Biochemist: The target is an OmpA/MotB outer membrane protein sequence from Candidatus Thiomargarita nelsonii, possibly a single domain.

Target: MENKRYAITEKGQILNKESLLLLYDKQQRERINRMIADCGWRNADSRLEGKGIFRNLTFDTGKATLTKFAKQQIKNLAAAFNKSLPSLIKLHGHTDSQGFRGISEPEENKRLNLKLSQQRAKAVKRELVAQGVYEKRIQIRGYGQSRPLVKENSVKAWAKNRRVEIESVD

Starting 82-residue minibinder: SRREQRRLVRELDRLLREQQRIFERVADGRASRADFRRFRRLARRANRVLDAVLALDDDDFDDDAAAVIDTAETLRAIFGER

The predicted pose of the binder on its target:
Amino acid sequence: MENKRYAITEKGQILNKESLLLLYDKQQRERINRMIADCGWRNADSRLEGKGIFRNLTFDTGKATLTKFAKQQIKNLAAAFNKSLPSLIKLHGHTDSQGFRGISEPEENKRLNLKLSQQRAKAVKRELVAQGVYEKRIQIRGYGQSRPLVKENSVKAWAKNRRVEIESVD
Amino acid sequence: SRREQRRLVRELDRLLREQQRIFERVADGRASRADFRRFRRLARRANRVLDAVLALDDDDFDDDAAAVIDTAETLRAIFGER
């Protein structure tokens, strides 16, 4: 079972509702919402509406190179963007809170993590452009370690924090 | 048991594939009212199977099983029953 173009990662990892919003244009979302209503679930949290953001483009420690998994995710997102043509695509680069080898100063580690987060966002931008997304539609910003997705100091939390988030603006 | 886990996960995967086919027809504007009713029945059955899988005291799911379970939980969050 190959995961299709819409919501499922190479390993079948879950895309949530906010990620699904990136994959469907307005008309497709309306059709899906009609099915949601017909299936009997009627609260606001069930509707496919709101701001689309994908938070699951992750990186290995200290690297800004894209994994094979990340490249496939970007290919799927680019296909959706080339159909929906959002006005702006924002890339938010992030790191975990780990320091760099040989660097004990907290402020220098924060500066290096900021640079790494910018490099990660740039790598995603380059891949989106390679997949046909217009460069002028893409803005990048690095946050270093200042915006963790998961605030724990654990290997699993750090793996989730080493990421680029992709947001679309209509 | 491990055998029961595998059986339930395979059934869940089968149900999710049926739901995905209908979901794609809906997104593309090719779905009928009958498709909506079938999707609802599949969702209810998938939710029952998911509950059965989660009730097993097995935290040792392989990657493929975990992916099926994660997909089912996402669809339940979007298309869940009251």

What is the site like?

Structural biologist: It spans helices bearing Ile32, Met35, Ile36 and Asp38, and loops bearing Leu15, Tyr24 and Trp41. Every structure, gain, loss and neutral effect here is computed, not measured.

Biochemist: What if the binder has lysine in place of Arg33 and Phe79, glutamate in place of Arg40 and methionine in place of Thr74?

Structural biologist: On helix 2, Arg33 pairs with target Asp38 and Arg40 meets target Cys39. Thr74 touches target Asn16, and Phe79 target Ile32, Met35 and Ile36. The variant ranks far worse and cannot be placed reliably. Putting charge against that hydrophobic patch may contribute.

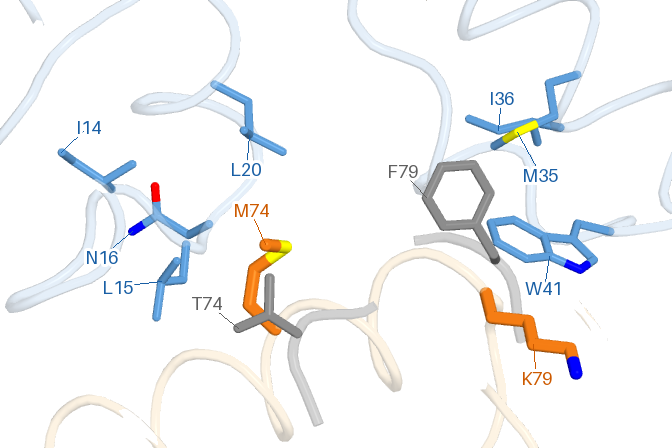
Lysine in place of Phe79 and methionine in place of Thr74, with old side chains gray, new ones orange and target residues, including Asn16 and Ile36, blue. Throughout, dashed lines are the polar contacts of just the one model drawn; the text goes by what most predictions agree on, which may be fewer bonds.

Biochemist: And tyrosine in place of Gly29, with valine in place of Asp70?

Structural biologist: Loop residue Gly29 grazes target Arg31, and Asp70, on helix 3, target Ile14. The predicted effect is negative, with no dependable pose to explain why.

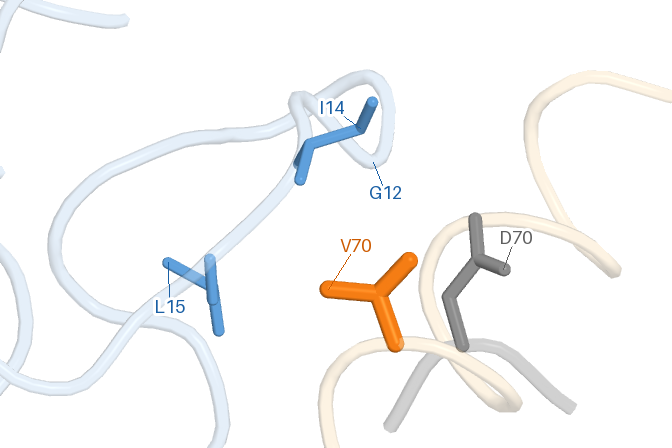
Valine in place of Asp70, near target Ile14 and Leu15.

Biochemist: What about serine in place of Leu56 and lysine in place of Leu75?

Structural biologist: Neither Leu56, in a loop, nor Leu75, on helix 3, steadily contacts the target. This ranks better and becomes the best design so far, on which subsequent swaps build. The new residues make no steady contact either, while the binder shifts, separating Thr71 from target Ile14 and Phe79 from target Met35. The contacts don't explain the gain.

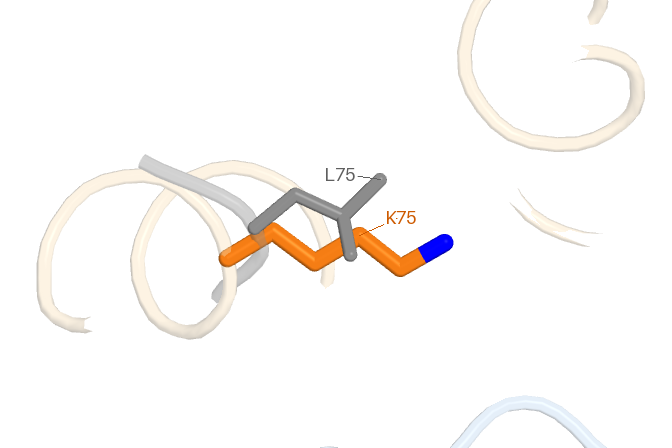
Lysine in place of Leu75, with no target residue close enough to show.

Biochemist: Tyrosine in place of Asp13, glutamate in place of Phe23 and Asp64, and leucine in place of Ala67?

Structural biologist: Phe23, on helix 1, rests against target Tyr24 and Ile32; Ala67 brushes target Leu15; the aspartates lack steady partners. The set is predicted to weaken binding. In a shifted pose, Leu67 meets target Ile14, while Glu23 hydrogen-bonds to target Tyr24 but leaves Ile32. Losing that hydrophobic contact may be costly.

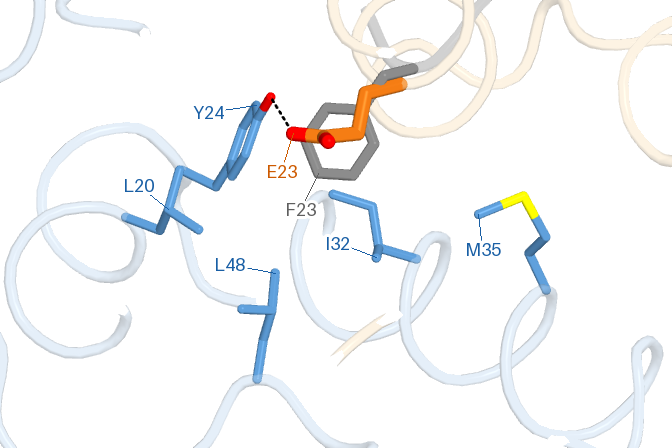
Glutamate in place of Phe23, near target Tyr24 and Ile32.

Biochemist: How about asparagine in place of Asp13 and tyrosine in place of Phe79?

Structural biologist: Asp13 has no steady partner, but loop residue Phe79 lies against target Ile36 and Trp41, its backbone hydrogen-bonding to the latter. The variant ranks worse. Tyr79 only skims target Trp41 and Ser46, suggesting its hydroxyl suits this nonpolar spot poorly.

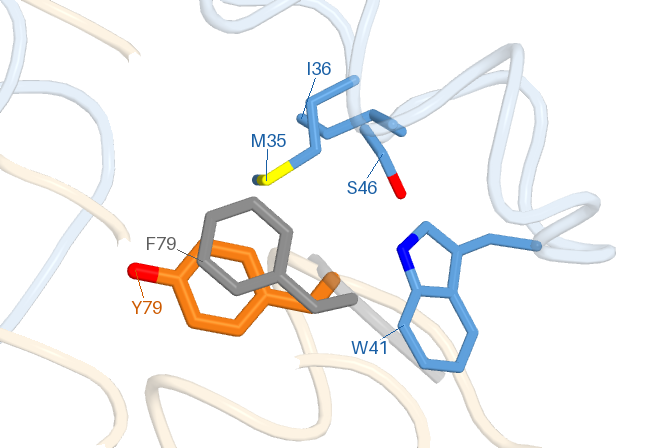
Tyrosine in place of Phe79, near target Ile36 and Trp41.

Biochemist: Glutamate in place of both Ala66 and Asp70?

Structural biologist: Ala66 makes no steady contact; Asp70 touches target Leu15 and forms a salt bridge with target Arg5. The swaps are predicted to be neutral and aren't kept. Neither glutamate holds a contact, so that bridge seems dispensable.

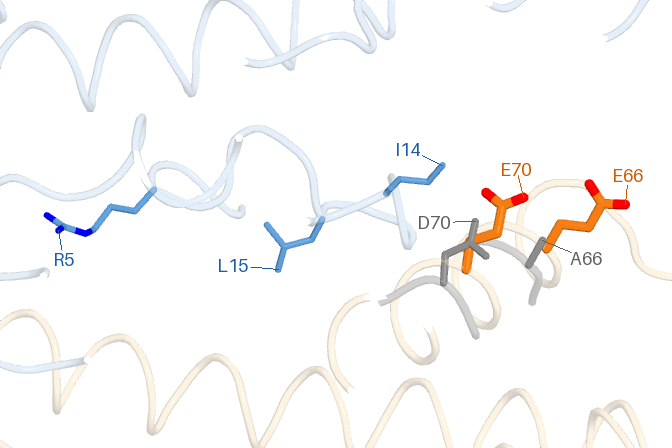
Glutamate in place of Ala66 and Asp70, with target Arg5 and Leu15.

Biochemist: And tyrosine in place of Thr71, with aspartate in place of Ile78?

Structural biologist: On helix 3, Thr71 grazes target residues 13 to 15, and Ile78 contacts target Ser46. The predicted effect is negative. The binder moves, Tyr71 meeting target Leu15 and Asp78 target Asn16 and Lys17. That may not repay losing Thr74's hydrogen bond to target Leu15 and Arg40's contact with target Trp41.

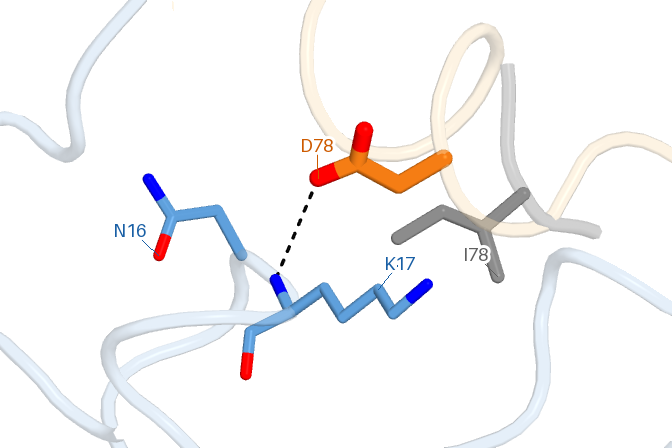
Aspartate in place of Ile78, near target Asn16 and Lys17, with the old binder overlaid on the new pose.

Biochemist: What about alanine in place of Val26 and histidine in place of Phe39?

Structural biologist: Val26, on helix 1, covers target Ile32 and Met35; Phe39, on helix 2, covers target Met35 and Trp41. This is predicted to be strongly deleterious. Ala26 no longer reaches target Ile32, and His39 keeps its partners but is more polar. Either could weaken the hydrophobic interface.

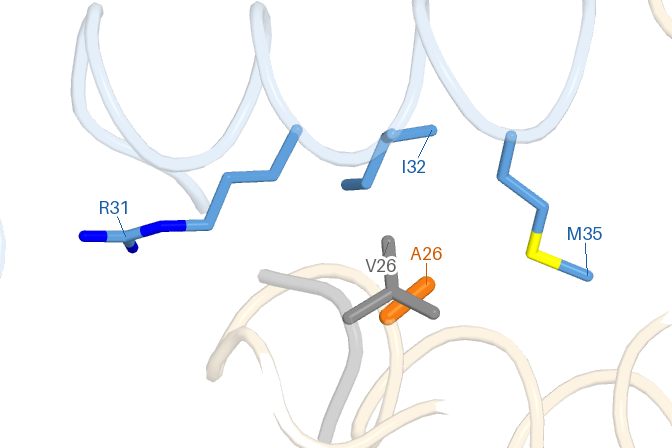
Alanine in place of Val26, near target Ile32 and Met35.

Biochemist: Isoleucine in place of Thr71 and glutamine in place of Glu81?

Structural biologist: Both touch lightly, Thr71 around target Ile14 and Glu81 around target Trp41. The variant ranks about the same and isn't kept. Ile71 finds target Tyr6 in a shifted pose, apparently without net benefit.

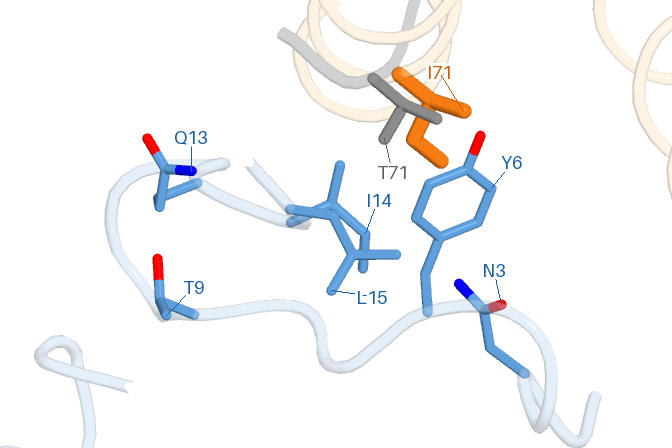
Isoleucine in place of Thr71, near target Tyr6 and Ile14.

Biochemist: Asparagine in place of Gln20, threonine in place of Glu24 and Glu73, and lysine in place of Thr71?

Structural biologist: Gln20 brushes target Tyr24, Glu24 hydrogen-bonds to it, Thr71 has its light contacts, and Glu73 has nothing steady. This ranks worse. The new residues make glancing contacts at most, and the binder shifts, parting Arg40 from target Trp41, which may matter.

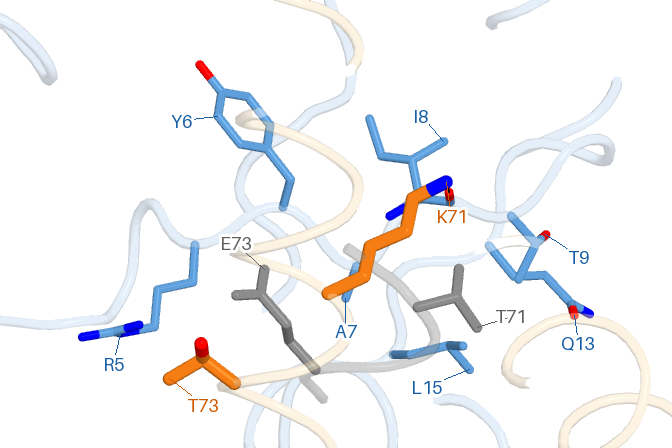
Lysine in place of Thr71 and threonine in place of Glu73, with target Ala7 and Ile8.

Biochemist: Tyrosine in place of Val26, histidine in place of Arg33, methionine in place of Phe39 and alanine in place of Phe79?

Structural biologist: Arg33 pairs with target Asp38; the others together cover target Ile32, Met35, Ile36 and Trp41. Binding is predicted to weaken greatly, and no reliable pose emerges. Crowding at binder position 26 and lost aromatic packing are plausible causes.

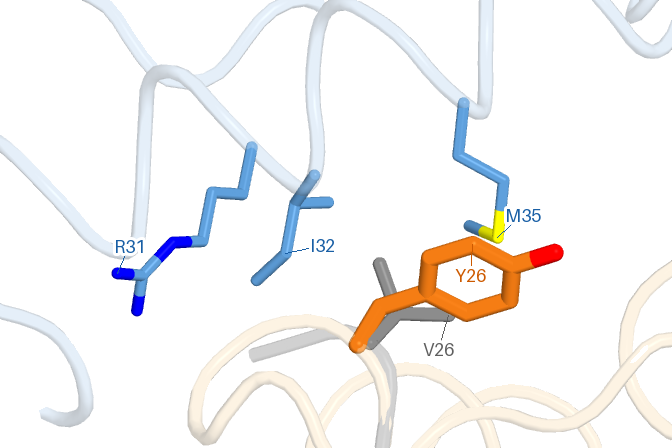
Tyrosine in place of Val26, near target Arg31, Ile32 and Met35.

Biochemist: Arginine in place of Gln5, leucine in place of Phe23, glycine in place of Glu24 and glutamate in place of Asp70?

Structural biologist: Gln5 lacks steady contacts. Phe23 touches target Tyr24 and Ile32, Glu24 bonds to that tyrosine, and Asp70 pairs with target Arg5. The predicted effect is positive, making this the best design so far. Leu23 retains target Ile32, Glu70 skims target Leu15, and the other two hold no contact. Leucine may preserve the useful packing with less bulk, but no single swap can take credit.

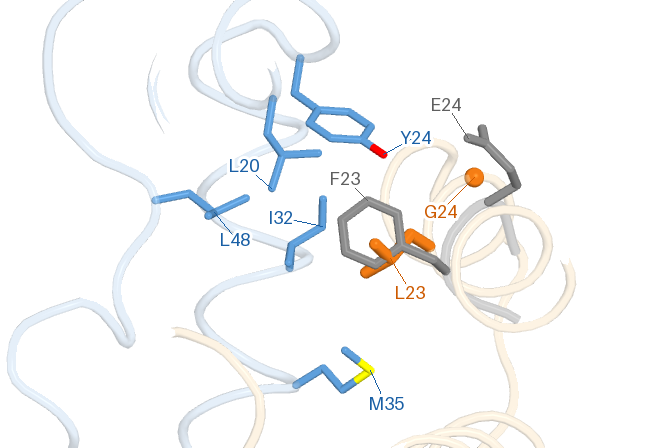
Leucine in place of Phe23 and glycine in place of Glu24, near target Tyr24 and Ile32.

Biochemist: And leucine in place of Ala67, with tyrosine in place of Phe79?

Structural biologist: Ala67 grazes target Thr9 and Leu15; Phe79 sits against target Ile36 and Trp41. The variant ranks worse. Leu67 presses on target Leu15 and Tyr79 keeps both partners, but binder Ala77 and Ile78 lose target Asn43 and Leu48, respectively. Tyrosine may unsettle its neighbours, though it never appears alone.

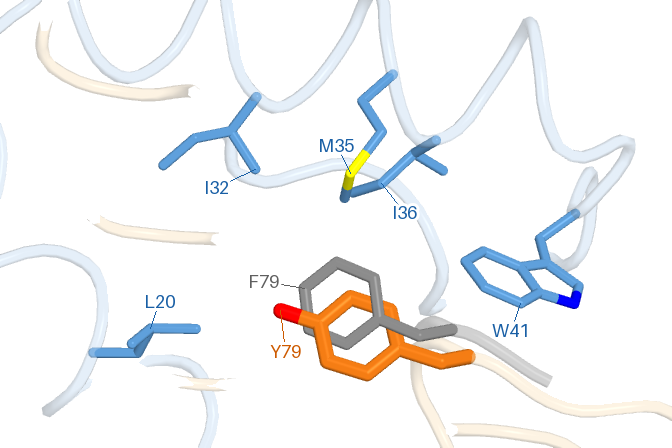
Tyrosine in place of Phe79, near target Met35, Ile36 and Trp41.

Biochemist: Glycine in place of Val26, glutamate in place of Ala43, tyrosine in place of Ile78 and glutamine in place of Gly80?

Structural biologist: Val26 contacts target Arg31, Ile32 and Met35; Ala43, target Trp41; Ile78, target Lys17, Ser46 and Leu48. Gly80 brushes target Trp41 and Asn43. The predicted effect is strongly negative. Glu43 and Tyr78 keep those partners in a shifted pose, but Gly26 hardly reaches its own, again suggesting valine's bulk matters.

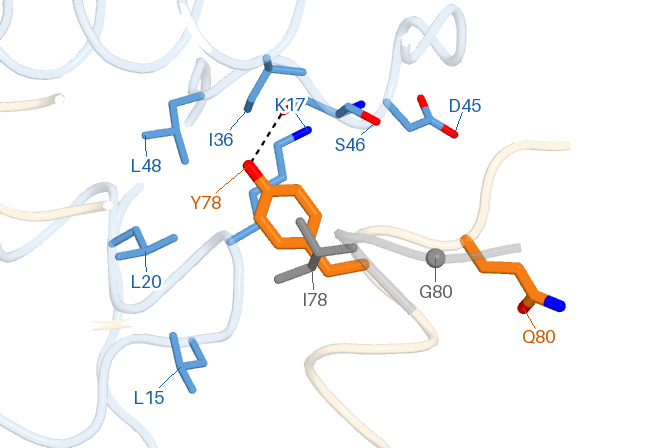
Tyrosine in place of Ile78 and glutamine in place of Gly80, with target Lys17, Ser46 and Leu48, the old binder overlaid on the new pose.

Biochemist: Glutamate in place of Asp28, asparagine in place of Arg40, aspartate in place of Glu70 and isoleucine in place of Thr74?

Structural biologist: Asp28 bonds with target Gln28 and Lys83, and Arg40 lies on target Cys39 and Trp41. Glu70 skims target Leu15, whose backbone hydrogen-bonds to Thr74. This ranks far worse, with no trustworthy pose. Losing threonine's hydroxyl or arginine's reach could contribute.

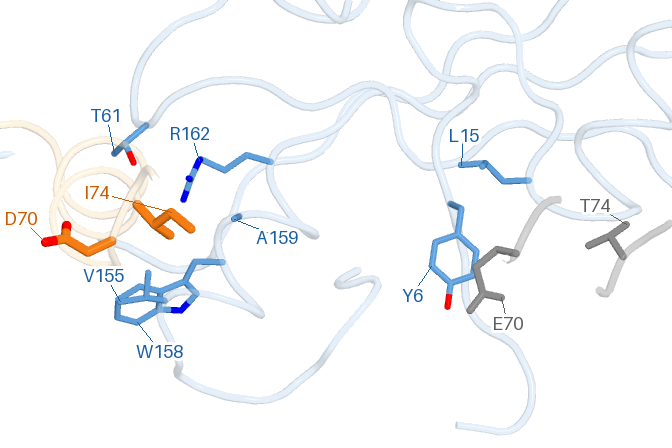
Isoleucine in place of Thr74 and aspartate in place of Glu70, overlaid on the earlier pose, with target Tyr6 and Leu15.

Biochemist: Which design is best overall?

Structural biologist: The one carrying Arg5, Leu23, Gly24, Ser56, Glu70 and Lys75. It ranks far better than the start, with a confidently predicted interface.

Its sequence: SRRERRRLVRELDRLLREQQRILGRVADGRASRADFRRFRRLARRANRVLDAVLASDDDDFDDDAAAVIETAETKRAIFGER

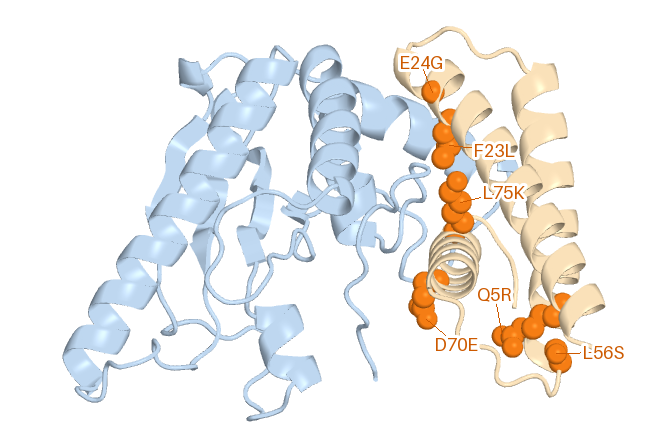
The final complex, target pale blue and binder pale orange, with side chains changed from the start as orange spheres.

Biochemist: So what does this target want?

Structural biologist: The predictions favor hydrophobic cover for target Ile32, Met35, Ile36 and Trp41, supplied by binder Leu23, Val26, Phe36, Phe39 and Phe79. Around it, they favor Asp28 and Arg33 for salt bridges, long Arg40 against target Trp41, Thr74 for a hydrogen bond, and nonpolar Ile78 beside target Leu48. They disfavor shrinking or enlarging binder Val26, putting acids at 23 or 78, and replacing Phe39 or Phe79, though each warning rests on swaps made in combination.